The starting design is a 73-residue helical minibinder set against a putative response regulator from Altererythrobacter epoxidivorans.

Target: MVVDDEALVAWDLAYQLEDYGVAIEGPYHCLNSALEASASAIPDAAVLDINLQGTQVWPLAEHLYQNGCPILFISADADRERIRNDFPKARLLDKPVSPEQLAPFVQSL

Starting design: SPSSAYILNQIMPSLEKELEEPHVQSILINMPDRYIKRFAQTYSDITPEEQEILYRRLLEKKEEFRRERRRQQ

A model of the two together, with the target as the first chain:
């Protein structure tokens, strides 16, 4: 699952992940569409932008994490303490994200 | 036609705003054409003809940015 409100950026993340052999659900551009999709089925992994048009991703992240979904957070201004406390197994990368930075997350799946 | 006006008036201006940023321009330049076509096809609320128009507009932008970078080198 890829969630980012910038359409071309989200699609680039999906393309890079597919190039690593990861099947992609989405990308989703808002919190509500991603929540609806994940209610039907938990994805095998998620790449989540923390800020979605001024709405933060935390409700989706909580749902996925509680269901054992591996999470990679991406953001320019991440709440590192909340991620460490609430999502200790999740990874965090700063924007912009390069293909080399995605490899450890993909390899951990 | 009405289909072209819908794409020009709603989808393309949003994408062109994203493409104002140099890193987004680089994303489009480096994206294979088949992935740009698949991106256009994610707009399920528009017809396949409109998806094709969107795809062709994005290819035109990709080539425009490629030519501009070649002139600067």
């Amino acid at each position: 699952m890829v969630v980012d409100d910038e359409a071309l950026v989200a699609w680039d993340l999906a393309y890079q992940l597919e190039d690593y052999g990861v099947a992609i659900e989405g990308p989703y551009h808002c919190l509500n569409s991603a929540l609806e999709a994940s209610a039907s089925a938990i994805p095998d992994a998620a790449v989540l932008d923390i800020n979605l048009q001024g709405t933060q991703v935390w409700p989706l992240a909580e749902h996925l994490y509680q269901n054992g979904c591996p999470i990679l957070f991406i953001s320019a201004d991440a709440d590192r303490e909340r991620i460490r406390n609430d999502f200790p197994k999740a990874r965090l990368l700063d924007k912009p994200v390069s293909p080399e930075q995605l490899a450890p997350f993909v390899q951990s799946l | 036609s009405p289909s072209s006006a819908y794409i020009l008036n709603q989808i393309m201006p949003s994408l062109e705003k994203e493409l104002e940023e140099p890193h987004v321009q680089s994303i489009l330049i480096n994206m294979p054409d088949r992935y740009i076509k698949r991106f256009a096809q994610t707009y399920s609320d528009i017809t396949p003809e409109e998806q094709e128009i969107l795809y062709r507009r994005l290819l035109e932008k990709k080539e425009e940015f490629r030519r501009e970078r070649r002139r600067q080198q």

The binder mainly covers one target helix. Its L15, L19, V24 and F39 gather around target L8, while its M31, Y35, R38, F39 and T42 meet target W11. Binder E18 hydrogen-bonds to the backbone at one end of this helix, and binder R38 forms a salt bridge with target E18 at the other. All structures and binding effects here are computed, not measured, and may be mistaken.

Problem. What follows from swapping F to P at position 39, in the binder's third helix?

Solution. The swap is predicted to be tolerated, but is not kept. Proline retains contact with target W11 and gives up A7 and L8. Binder T42 gains a hydrogen bond to W11 as Y35 loses one. These contacts do not explain why a helix-disrupting residue costs so little.

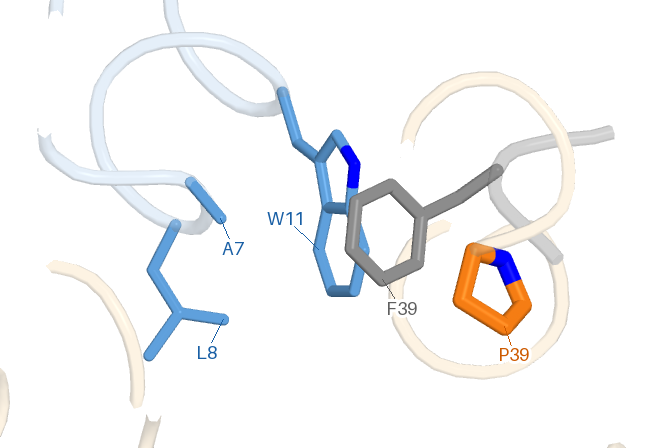
F to P at position 39, with the old side chain gray, the new one orange and target A7, L8 and W11 blue. Dashes in these pictures mark polar contacts in a single prediction; the description keeps to bonds found in a majority of the models.

Problem. How does the design fare with E to H at position 18 and E to L at position 21?

Solution. It ranks lower. Binder E18, in the first helix, hydrogen-bonds to the backbone of target A7 and L8, while loop residue E21 lies near the like-charged target E6. The variant cannot be placed reliably, and neither swap can be blamed alone.

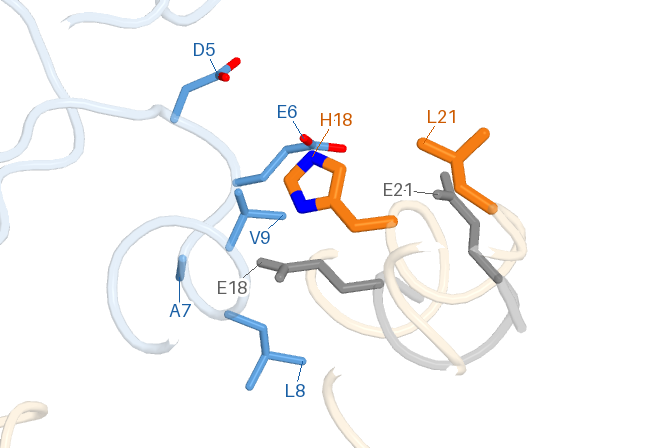
E to H at position 18 and E to L at position 21, beside target D5 through V9.

Problem. What does I to W at position 27, in the second helix, do?

Solution. Predicted binding is reduced. Isoleucine rests against target V9 and D12. Tryptophan may be too bulky there, though the variant's placement is too uncertain to tell.

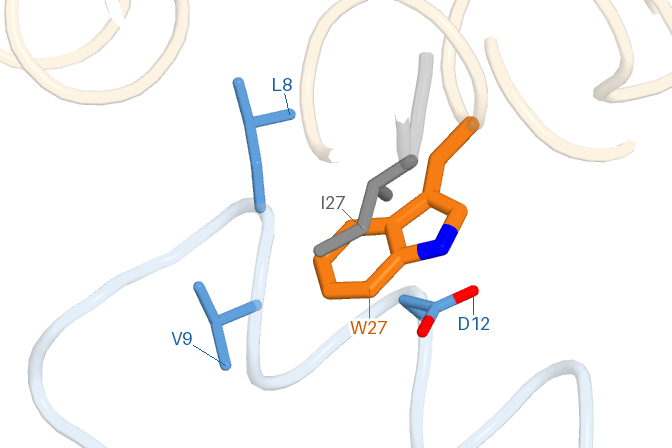
I to W at position 27, with target L8, V9 and D12.

Problem. What comes of Y to N at position 35, in the third helix?

Solution. The design is predicted to bind far more tightly and becomes the current lead. Asparagine keeps tyrosine's contact with target Y15 but drops the backbone hydrogen bond to W11. Elsewhere, binder H23 gains a hydrogen bond to target E6 and contact with K95, binder R38 reaches Y15, and binder E21 no longer crowds E6's charge. The smaller residue may let the whole binder settle differently.

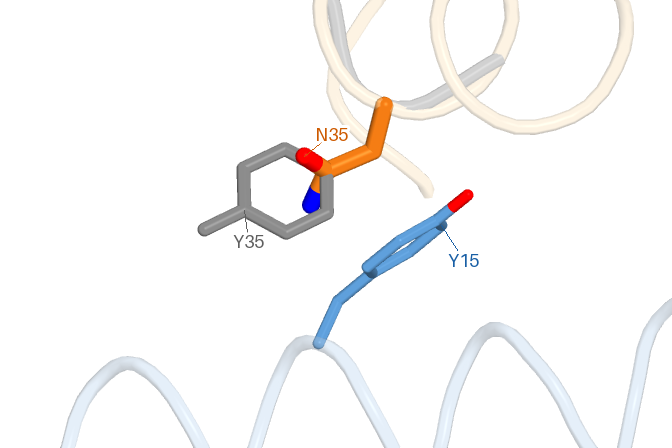
Y to N at position 35 beside target Y15, with the old binder overlaid on the new pose.

Problem. This step combines E to W at position 21 with F to M at position 39. What happens?

Solution. The pair is predicted to be damaging. Position 21 still only grazes target E6, and methionine preserves phenylalanine's contacts with target A7, L8, W11 and Y15. The contacts leave the decline unexplained.

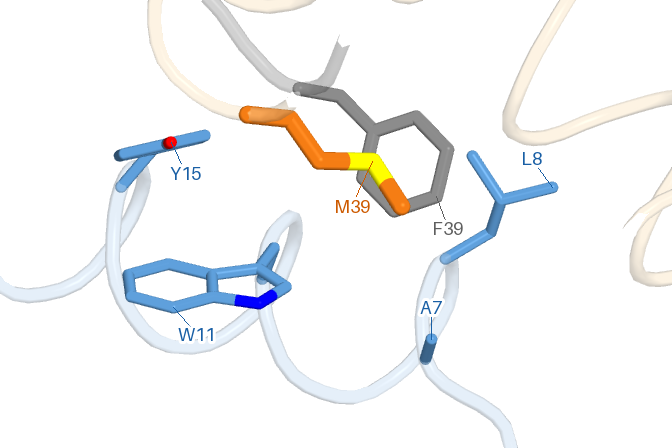
F to M at position 39, with target A7, L8, W11 and Y15.

Problem. How does E to L at position 18 compare with the current lead?

Solution. It is predicted to bind more weakly. Leucine cannot make glutamate's hydrogen bond to the backbone of target A7, and binder L19 and V24 lose contact with target L8. A carboxylate probably suits the exposed backbone NH groups at the start of the target helix.

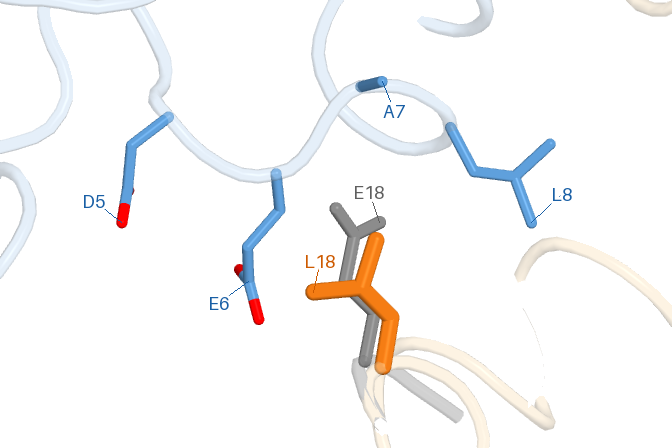
E to L at position 18, near target D5, E6, A7 and L8.

Problem. What is the effect of S to G at position 1 with S to T at position 26?

Solution. Predicted binding is improved, and both swaps are carried forward. In the second helix, threonine sits against target P96, which serine only brushes, and binder I27 now meets P96 too. Position 1 has no stable target contact either way. Threonine's extra methyl group is a plausible contributor, but the swaps are not tested separately.

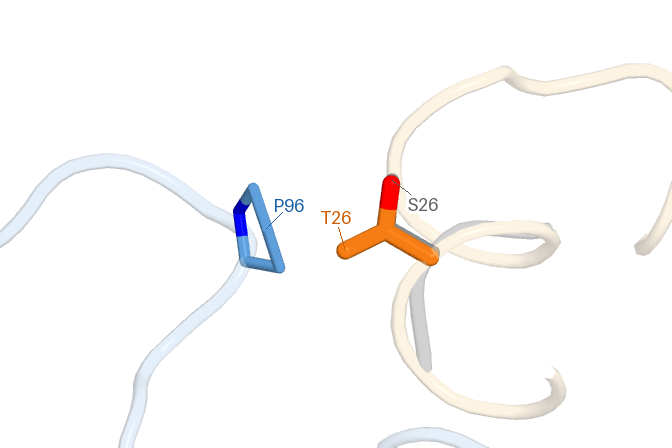
S to T at position 26, beside target P96.

Problem. Where does R to N at position 38, in the third helix, rank?

Solution. It ranks lower than the current lead. Contact with target Y15 survives, but the salt bridge to target E18 disappears, suggesting that arginine's charge and reach matter.

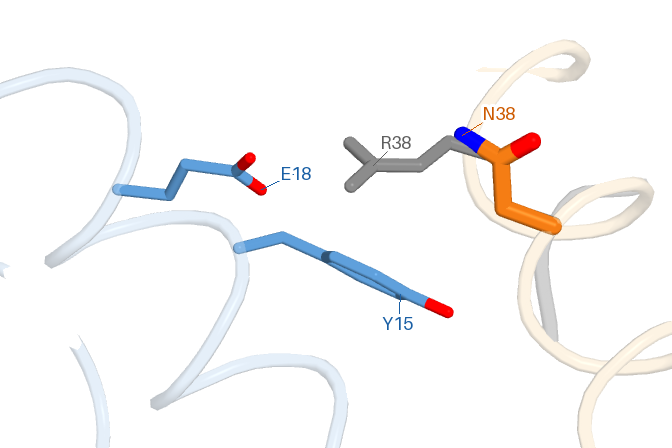
R to N at position 38, with target Y15 and E18.

Problem. What results from L to I at position 19, in the first helix?

Solution. The variant is predicted to bind worse. Leucine lies against target L8, whereas isoleucine scarcely reaches it, and binder E18 loses its packing against target A7. Branching nearer the backbone seems to spoil the fit, even though binder L28 and M31 now touch L8.

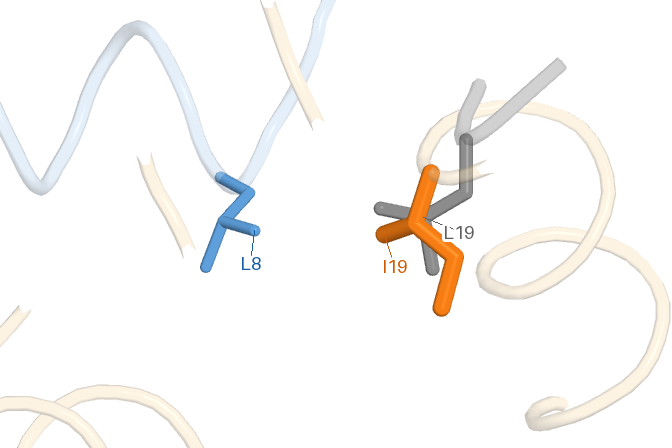
L to I at position 19, next to target L8.

Problem. How do E to N at position 18 and N to M at position 35 fare together?

Solution. Predicted binding is greatly reduced. Binder N18 lacks the hydrogen bond to target A7, while M35 engages target W11, restoring the backbone hydrogen bond seen with tyrosine. Binder H23 loses target E6 and K95, and T26 loses target P96. Either swap, or both, could be responsible.

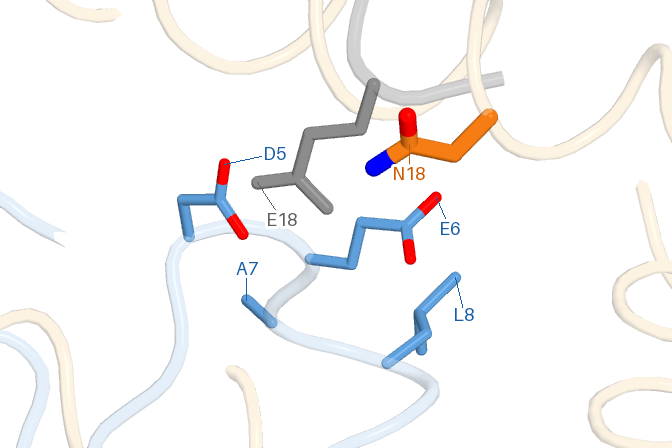
E to N at position 18, with target D5, E6, A7 and L8.

Problem. What about N to W at position 35 alone?

Solution. It is predicted to be very damaging. Where asparagine touches only target Y15, tryptophan also covers W11, A14 and E18 and hydrogen-bonds to W11's backbone. Yet binder H23 and T26 again lose their contacts with target E6, K95 and P96. A large residue here appears to gain local contact at the expense of the target's loops.

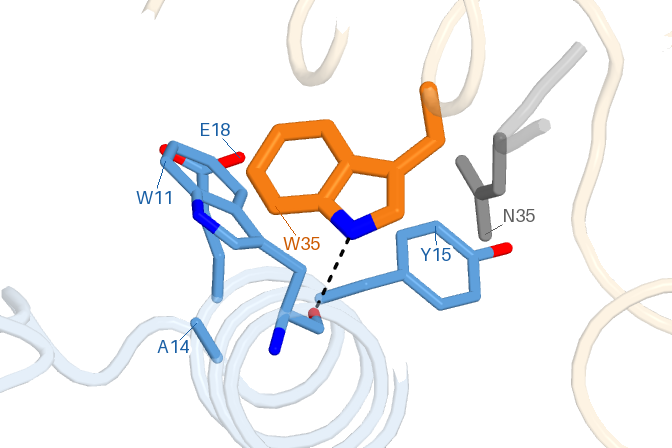
N to W at position 35, among target W11, A14, Y15 and E18.

Problem. What does F to W at position 39 bring?

Solution. The design is predicted to bind far more weakly. Tryptophan meets the same target residues as phenylalanine, but binder L19 loses target L8, and binder I27 shifts from target P96 to L8 and V9. The larger ring may disturb the surrounding packing.

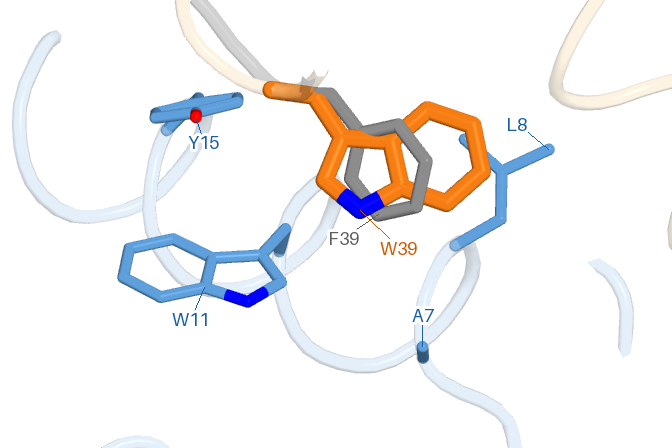
F to W at position 39, with target A7, L8, W11 and Y15.

Problem. How does M to Y at position 31, in a binder loop, turn out?

Solution. It ranks lower. Methionine touches target D12; tyrosine adds L8 and Y15, with hydrogen bonds to the backbone of L8 and D12. These richer contacts do not account for the result.

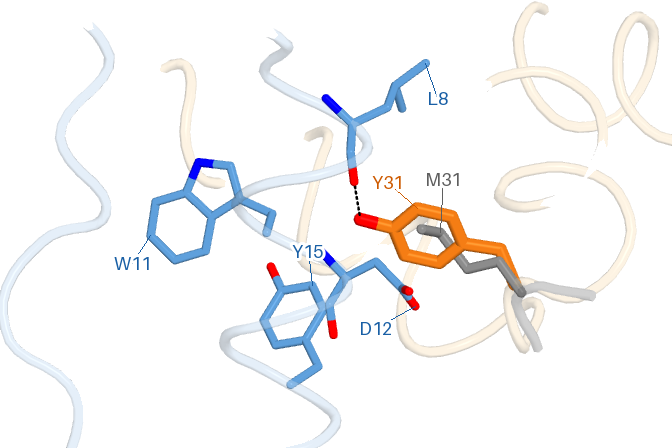
M to Y at position 31, near target L8, W11, D12 and Y15.

Problem. This step pairs E to L at position 21 with F to M at position 39. What is the outcome?

Solution. It is predicted to bind far worse. Leucine, like glutamate, only skims target E6, and methionine keeps phenylalanine's partners, so no cause is evident. Both variants carrying M39 decline, but each also alters position 21.

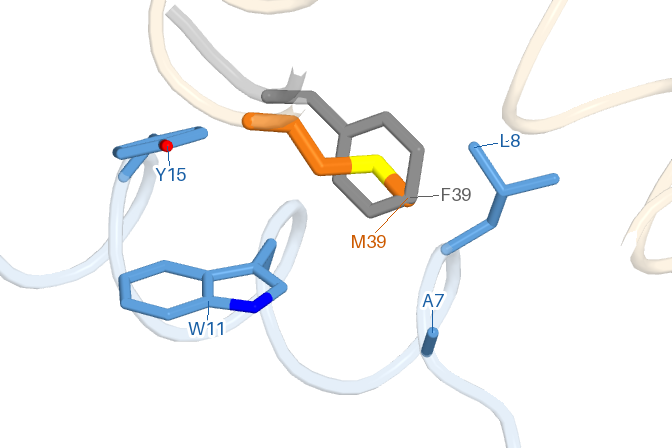
F to M at position 39, beside target A7, L8, W11 and Y15.

Problem. What happens with I to V at position 27?

Solution. The swap is predicted to be advantageous and joins the current lead. Valine keeps target D12 and trades P96 for V9, while binder H23 adds packing against target E6. Given the decline with tryptophan, this site probably suits a compact side chain.

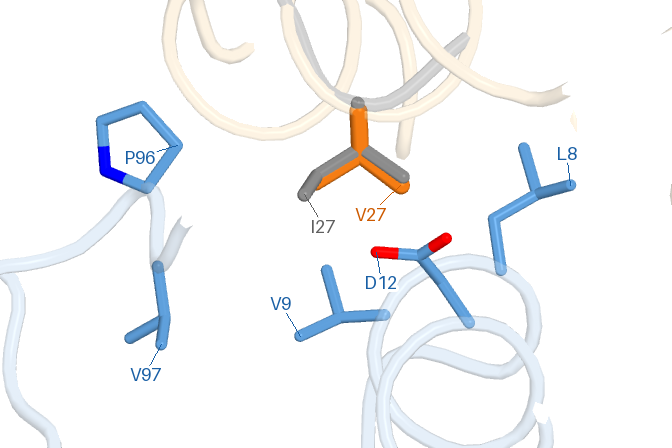
I to V at position 27, with target L8, V9, D12, P96 and V97.

Problem. What follows from E to N at position 21?

Solution. Predicted binding is essentially unchanged, and the current lead stays. Asparagine hydrogen-bonds to target E6, which glutamate hardly contacts. The new bond may merely replace bonds to water.

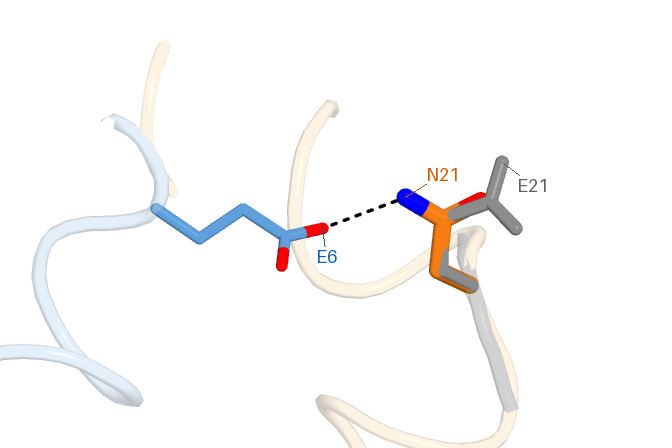
E to N at position 21, beside target E6.

The best design overall carries S to G at position 1, S to T at position 26, I to V at position 27 and Y to N at position 35. It ranks far higher than the start, with a confidently modelled interface.

Final design: GPSSAYILNQIMPSLEKELEEPHVQTVLINMPDRNIKRFAQTYSDITPEEQEILYRRLLEKKEEFRRERRRQQ

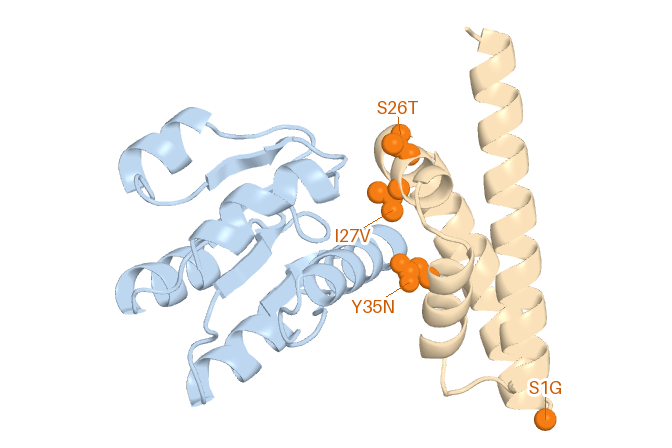
The final complex, with the target pale blue, the binder pale orange and side chains that differ from the start as orange spheres.

The predictions favor a binder that covers the target helix while also reaching the neighboring loops. Its nonpolar center places L19, V24 and F39 against target L8, and F39 and T42 against target W11, although proline is tolerated at 39 in the starting design. Charged residues hold the ends: binder E18 at the backbone of target A7, and binder R38 at target E18. On the loops, binder H23 meets target E6, K95 and P96, and T26 adds contact with P96.

Modest size is favored at two binder sites: valine at 27, against target V9 and D12, and especially asparagine at 35, against target Y15. The predictions argue against bulky aromatics at 27, 31 and 35, tryptophan at 39, isoleucine at 19, and giving up the polar anchors at 18 and 38. Extra contacts at one position do not by themselves improve predicted binding.